The target is a lipocalin family protein from Rhodobacterales.

Target sequence: MAATFLAGCEGARAPDDALSFRDTAAPIASQVDVGAQDLEGRWFLRQHIAGAWPRGDRTVQISADGTGLVLREVVLQCNGAIQCETGAVETRYAPSREGRFVRVDQGQTRAAYGGPAALWVLWMDYDRRTFVVGDPGGTYAAIFDHRAQGGADRIIAARDILDWFGYDLARVGETS

Starting minibinder sequence: DDDDDDDDESDEDRRRRRRRLRIQFLLAMLDRLMRYLDRSDDDDERRRRRIRRMIRYLQSELEKVLEELQ

All structures and all changes in binding described here are computational predictions, and none has been checked by experiment.

Round 1 changes arginine 17 to glutamate and arginine 32 to lysine in the binder's first helix, and the variant ranks lower than the starting design, the initial baseline. Glu17 loses the salt bridge to the target's Glu98, as expected for a charge reversal. Lys32 only grazes the target's Trp164, whereas arginine lay against both Trp164 and Pro27. Either loss could be responsible.

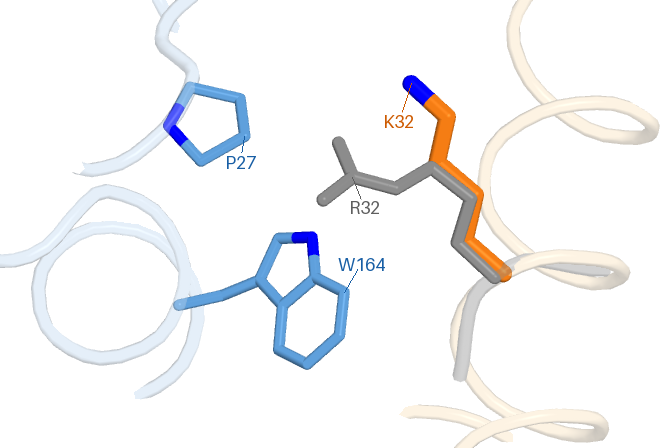
Arginine 32 to lysine near Pro27 and Trp164, with the old side chain gray, the new one orange and target residues blue. Each close-up shows one of several predicted models, with close polar atoms joined by dashes; the description keeps to bonds found in a majority of the models.

Round 2 changes tyrosine 57 to arginine and glutamate 61 to glutamine in the second helix, which is predicted to be very damaging. No reliable complex emerges. Tyr57 rested against the target's Trp123 and Ala157, a nonpolar patch that probably suits a ring better than a charge. Glu61 hydrogen-bonded to the target's backbone at Tyr126, and its share in the outcome is unresolved.

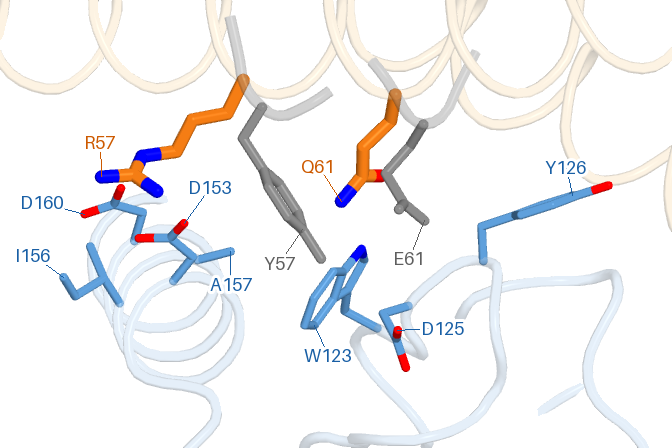
Tyrosine 57 to arginine and glutamate 61 to glutamine, with the target's Trp123, Asp125, Tyr126 and Ala157.

In round 3, arginine 47 to histidine, isoleucine 51 to threonine and lysine 64 to arginine rank far lower. These second-helix positions respectively brushed the target's Asp163, covered Trp164 and paired with Asp127. Threonine offers less nonpolar surface than isoleucine, but the variant's placement is too uncertain to reveal a cause.

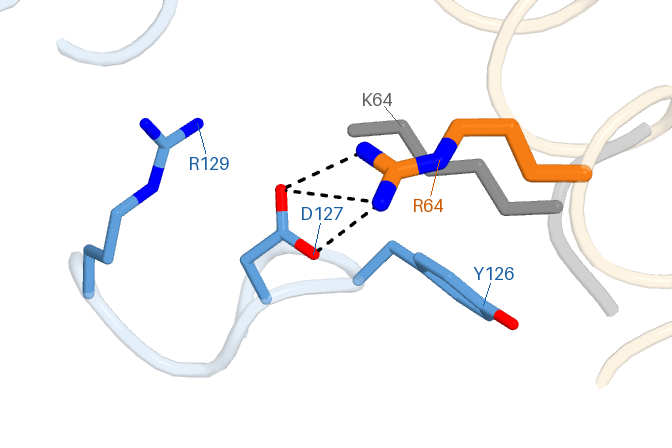
Lysine 64 to arginine, with the target's Tyr126, Asp127 and Arg129.

Round 4 combines phenylalanine 25 to lysine, arginine 32 to methionine and arginine 53 to aspartate, and is predicted to weaken binding greatly. The model finds no dependable binding mode. A charge replaces the first-helix ring that met the target's Gln31 and Trp123, while in the second helix an acid replaces the salt-bridge partner of the target's Asp160. Both are plausible liabilities, alongside the change next to the target's Trp164 at position 32.

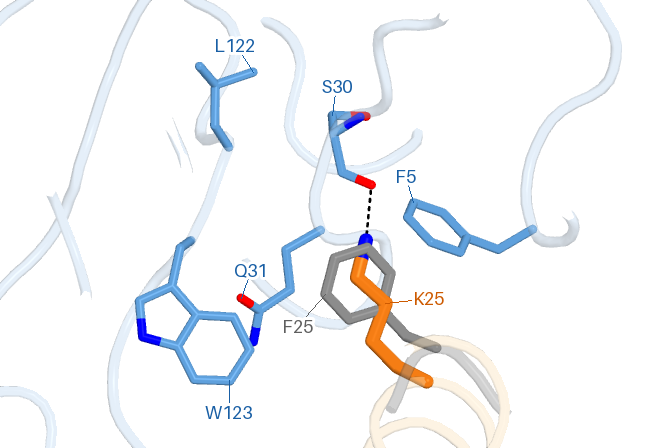
Phenylalanine 25 to lysine, with the target's Ser30, Gln31, Leu122 and Trp123.

Round 5 changes phenylalanine 25 to tyrosine and methionine 29 to leucine, and is predicted to be advantageous. Tyr25 keeps the contact with the target's Gln31, trades Trp123 for Ser30 and hydrogen-bonds to the backbone of Leu122. Leu29, a turn along the helix, sits against the target's Phe165 as methionine did. The new bond or the less flexible leucine may help, and both substitutions enter the baseline.

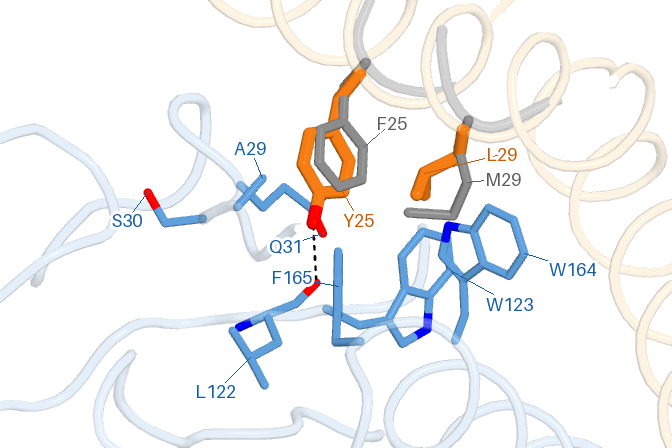
Phenylalanine 25 to tyrosine and methionine 29 to leucine, with the target's Ser30, Gln31, Leu122 and Phe165.

Aspartate 5 to alanine, arginine 53 to histidine and lysine 64 to arginine, in round 6, are computed to be highly unfavorable. Position 5, in the N-terminal loop, has no lasting target contact, and Arg64 preserves the interactions with the target's Tyr126 and Asp127. Shorter and mostly neutral, His53 loses the salt bridge to the target's Asp160 and hardly reaches Ile156. Elsewhere, contacts with the target's Trp123 and Phe165 give way to others with Trp164 and Asp153.

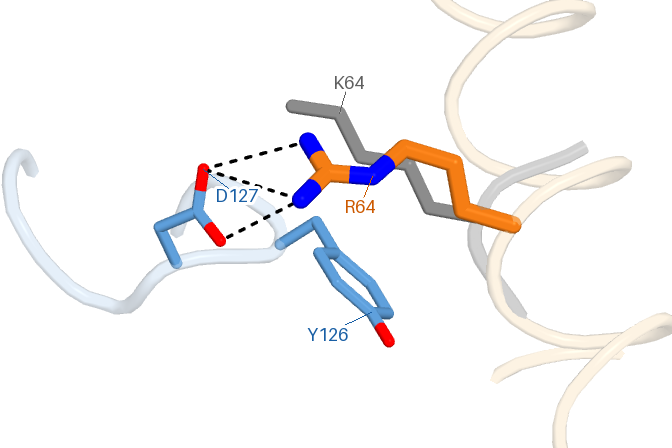
Lysine 64 to arginine, with the target's Tyr126 and Asp127.

Round 7 changes aspartate 2 to asparagine, aspartate 3 to glutamate and arginine 53 to histidine, and is predicted to bind worse. Neither loop position engages the target before or after. His53 again makes only marginal contact with the target's Ile156 and Asp160, so losing arginine's reach and charge is the likeliest explanation.

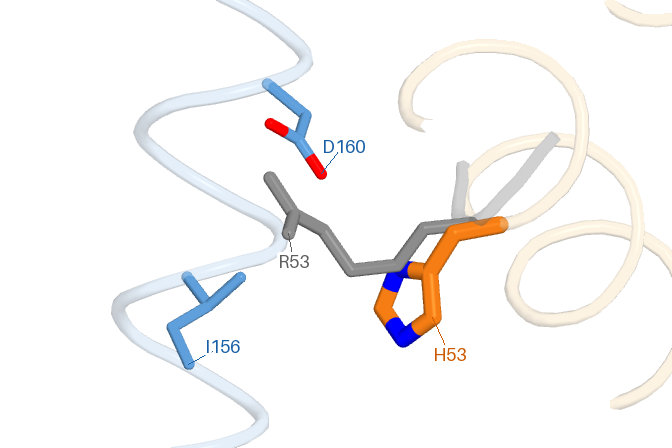
Arginine 53 to histidine, with the target's Ile156 and Asp160.

Round 8 pairs arginine 47 to histidine with arginine 53 to histidine, and ranks far lower. In this baseline the arginines form salt bridges with the target's Asp163 and Asp160, respectively, and neither histidine holds a contact. The binder's Arg18 also loses its backbone hydrogen bond to the target's Asp33, and Arg32 shifts from Pro27 to Trp164. Removing both charges may loosen the whole arrangement.

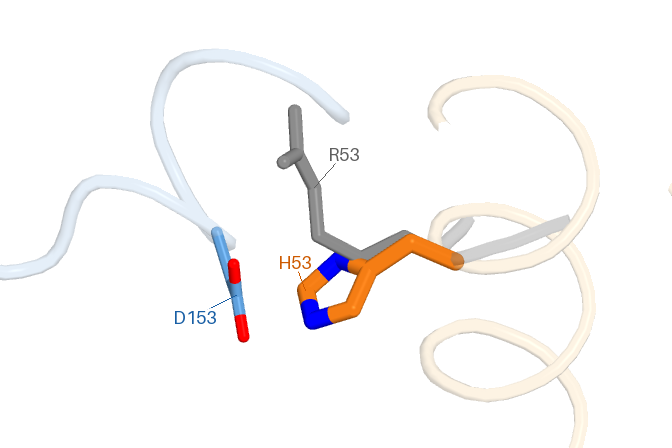
Arginine 53 to histidine near the target's Asp153, with the old binder superimposed on the new pose.

In round 9, tyrosine 25 to leucine and lysine 64 to serine are predicted to be severely damaging. The variant cannot be placed with confidence. Leucine lacks the ring that met the target's Ser30 and Gln31 and cannot reproduce the hydrogen bond to Leu122. Serine is uncharged and probably too short to replace lysine against the target's Tyr126 and Asp127.

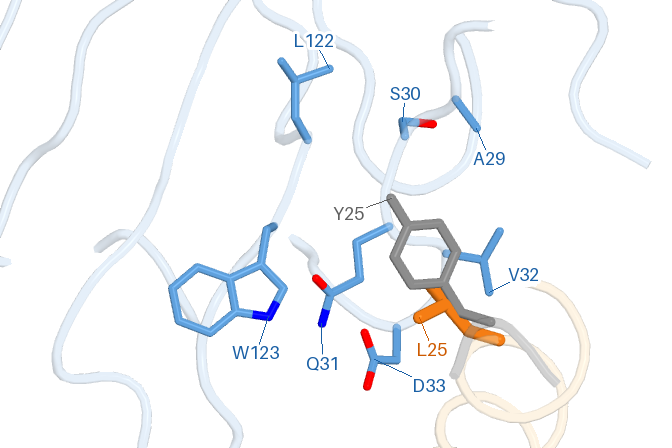
Tyrosine 25 to leucine, with the target's Ser30, Gln31, Leu122 and Trp123.

Round 10 changes tyrosine 25 to histidine and arginine 53 to glutamine, and is predicted to bind much worse. No convincing complex forms. Histidine's smaller, more polar ring may fill the space beside the target's Ser30 and Gln31 poorly, but glutamine also gives up the charge pairing with Asp160, so the effects cannot be separated.

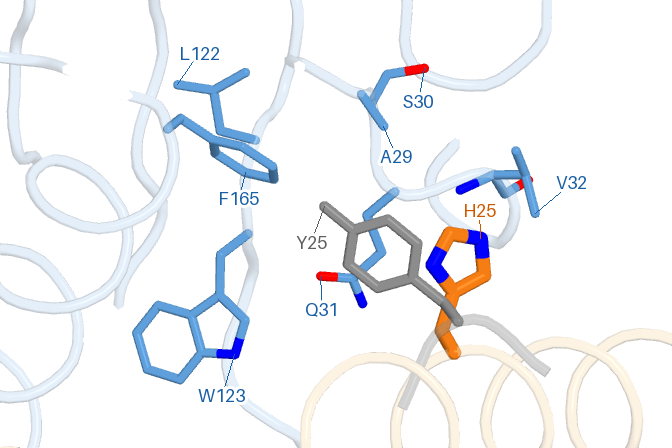
Tyrosine 25 to histidine, with the target's Ser30, Gln31, Leu122 and Phe165.

Round 11 brings tyrosine 25 to glutamine, glutamate 61 to valine and lysine 64 to leucine, a set computed to be strongly unfavorable. The binder's position becomes uncertain. Besides removing the ring at 25, the substitutions put nonpolar side chains where the binder had a hydrogen bond to the target's Tyr126 backbone and a salt bridge to Asp127, probably a poor match for that polar loop.

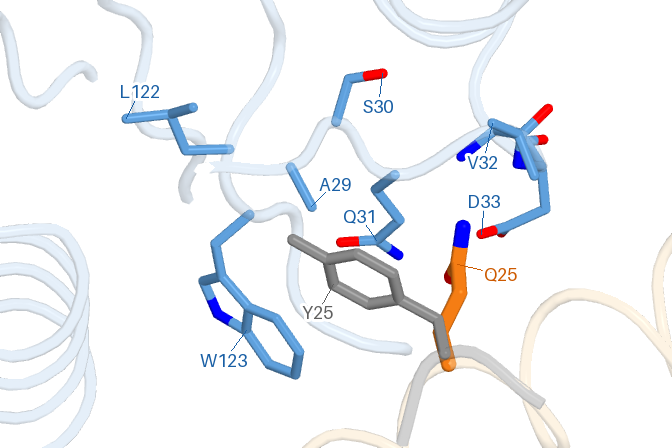
Tyrosine 25 to glutamine near the target's Ser30, Gln31 and Leu122, with the variant superimposed on the earlier design's pose.

With arginine 18 to isoleucine, arginine 47 to isoleucine and glutamate 61 to asparagine, round 12 ranks far lower. Its bound structure is unreliable. Isoleucine can reproduce neither the first-helix salt bridge from Arg18 to the target's Asp38 nor that from Arg47 to Asp163. Asparagine removes a negative charge near the target's Asp125, but may be too short to reach the Tyr126 backbone.

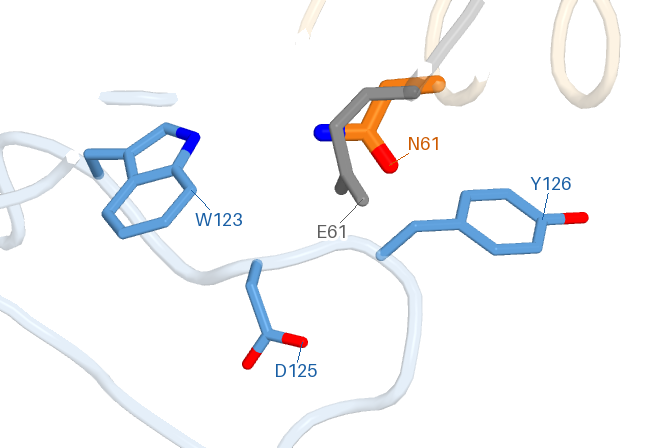
Glutamate 61 to asparagine, with the target's Trp123, Asp125 and Tyr126.

Round 13 changes arginine 50 to phenylalanine and tyrosine 57 to tryptophan in the second helix, and is predicted to weaken binding sharply. No trustworthy pose results. Phenylalanine cannot maintain the salt bridge to the target's Asp163, and tryptophan may be too bulky for the site between Trp123 and Ala157.

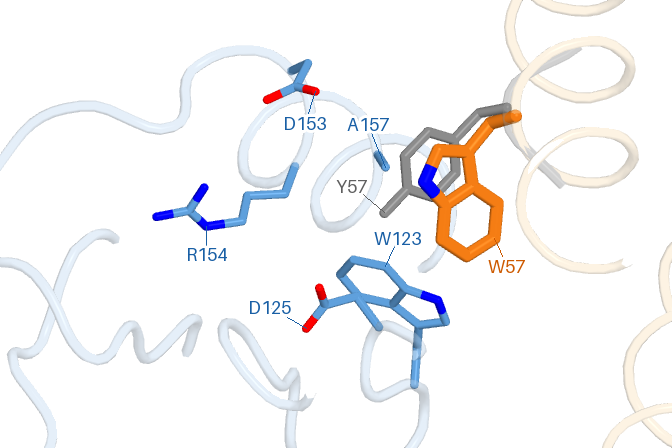
Tyrosine 57 to tryptophan, with the target's Trp123, Asp153, Arg154 and Ala157.

Round 14 combines leucine 33 to methionine, arginine 47 to histidine and methionine 54 to leucine, and is predicted to strengthen binding. Met33, in the first helix, stays against the target's Trp164, and His47 exchanges the salt bridge to Asp163 for a hydrogen bond. Leu54 keeps the target's Asp160 and Ile161 but trades Trp164 for Ala157, possibly a snugger fit. The binder's Arg32 and Arg50 gain packing with Trp164 and Asp163, and Arg22 bonds to the target's Asp125 backbone, while some Trp123 contacts and the Asp127 salt bridge disappear. No substitution can be credited alone, and all three join the baseline.

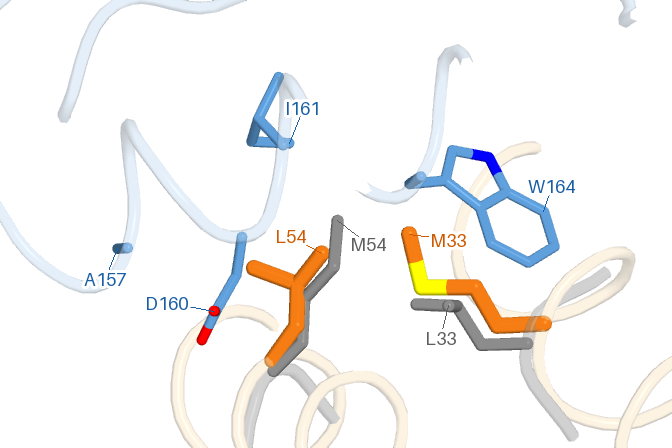
Methionine 54 to leucine and leucine 33 to methionine, with the target's Ala157, Asp160, Ile161 and Trp164.

In round 15, aspartate 13 to glutamine and valine 65 to threonine are predicted to be tolerated, ranking about level with the baseline, which is retained. Position 13, in the first helix, remains clear of the target. Thr65, late in the second, only skims the target's Tyr126, where valine fitted closely, and Arg22 loses its Asp125 backbone bond. Neither contact appears essential.

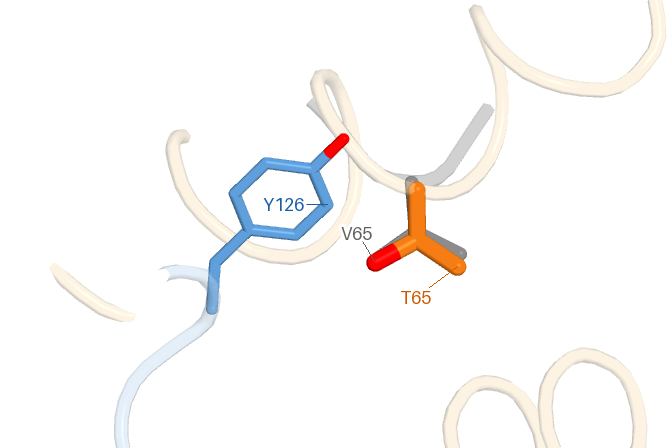
Valine 65 to threonine, with the target's Tyr126.

Round 16 changes tyrosine 25 to phenylalanine, isoleucine 51 to threonine and lysine 64 to arginine, and ranks about the same, leaving the baseline in place. Phe25 still meets the target's Ser30 and Gln31 without the Leu122 hydrogen bond, suggesting that the ring matters more than the hydroxyl. Thr51 keeps the target's Trp164, His47 settles against Asp163 and Trp164, and Arg64 restores the Asp127 salt bridge, so gains may offset losses. The substitutions shared with round 3 are thus acceptable in this setting.

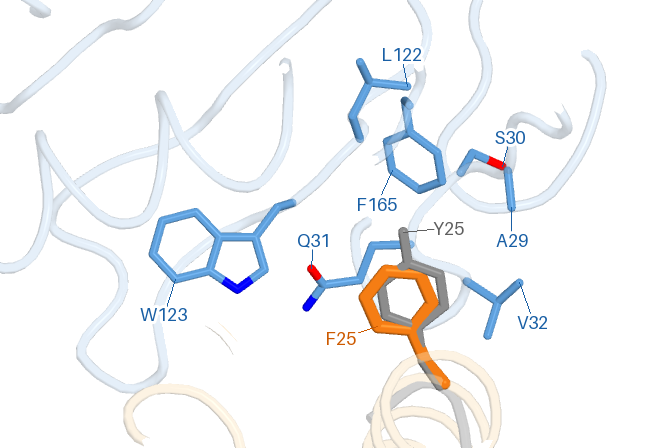
Tyrosine 25 to phenylalanine, with the target's Ser30, Gln31, Leu122 and Trp123.

Arginine 22 to phenylalanine and isoleucine 51 to threonine, in round 17, are computed to be very unfavorable. No well-defined complex is obtained. From the first helix, Arg22 supplied a salt bridge to the target's Asp33 and a hydrogen bond to the Asp125 backbone, and phenylalanine can make neither. Because Thr51 was tolerated in round 16, position 22 is the more probable cause.

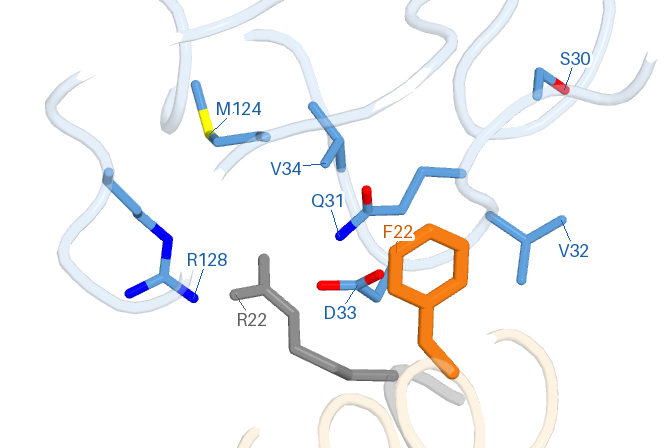
Arginine 22 to phenylalanine near the target's Asp33, Met124 and Arg128, with the variant superimposed on the earlier design's pose.

Round 18 changes leucine 21 to isoleucine and arginine 53 to histidine, and is predicted to bind far worse. Ile21, in the first helix, keeps leucine's contacts with the target's Val32 and Asp33. His53 once more slips away from the target's Ile156 and Asp160, and the binder's Arg50 loses its packing with Asp163. This again points to position 53, although a cost from isoleucine is not excluded.

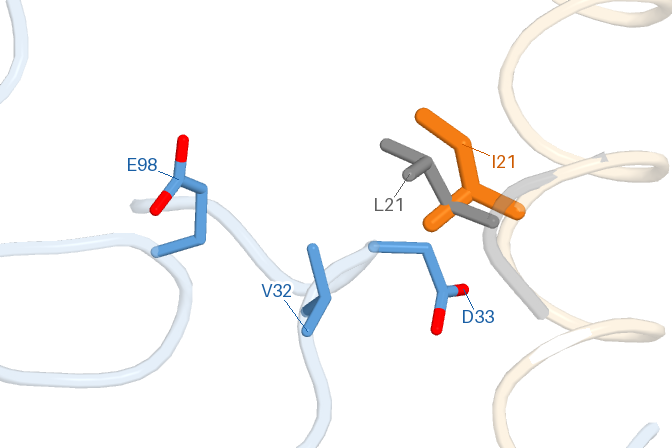
Leucine 21 to isoleucine, with the target's Val32, Asp33 and Glu98.

The best design overall is that of round 14, carrying Tyr25, Leu29, Met33, His47 and Leu54. It ranks far higher than the start and has a confidently predicted interface.

Final sequence: DDDDDDDDESDEDRRRRRRRLRIQYLLALLDRMMRYLDRSDDDDERHRRRIRRLIRYLQSELEKVLEELQ

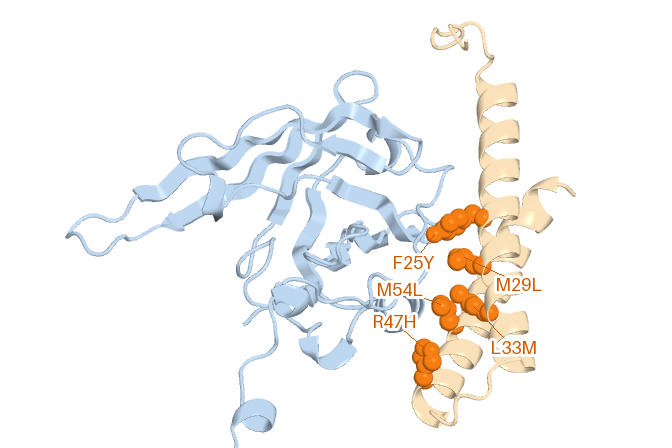
The final complex, with the target pale blue, the binder pale orange and side chains that differ from the start as orange spheres.

The predictions favor a binder with a nonpolar center bordered by charges that match the target's acids. The center uses phenylalanine or tyrosine at 25, leucine at 29 against the target's Phe165, methionine at 33 against Trp164, leucine at 54 against Ile161, and Tyr57 and Leu58 against Trp123. At the border, the clearest preference is arginine at 53, facing the target's Asp160. Arginines at 17, 18, 22 and 50 pair with the target's Glu98, Asp38, Asp33 and Asp163, and Glu61 bonds to its Tyr126 backbone. Conservative substitutions at 47, 51, 64 and 65 can be accommodated, depending on context. The predictions argue against stripping or reversing the arginine charges other than at 47, placing leucine or a smaller polar or charged group at 25, and replacing Tyr57 or Glu61, though each of these changes was tested only in combination with others.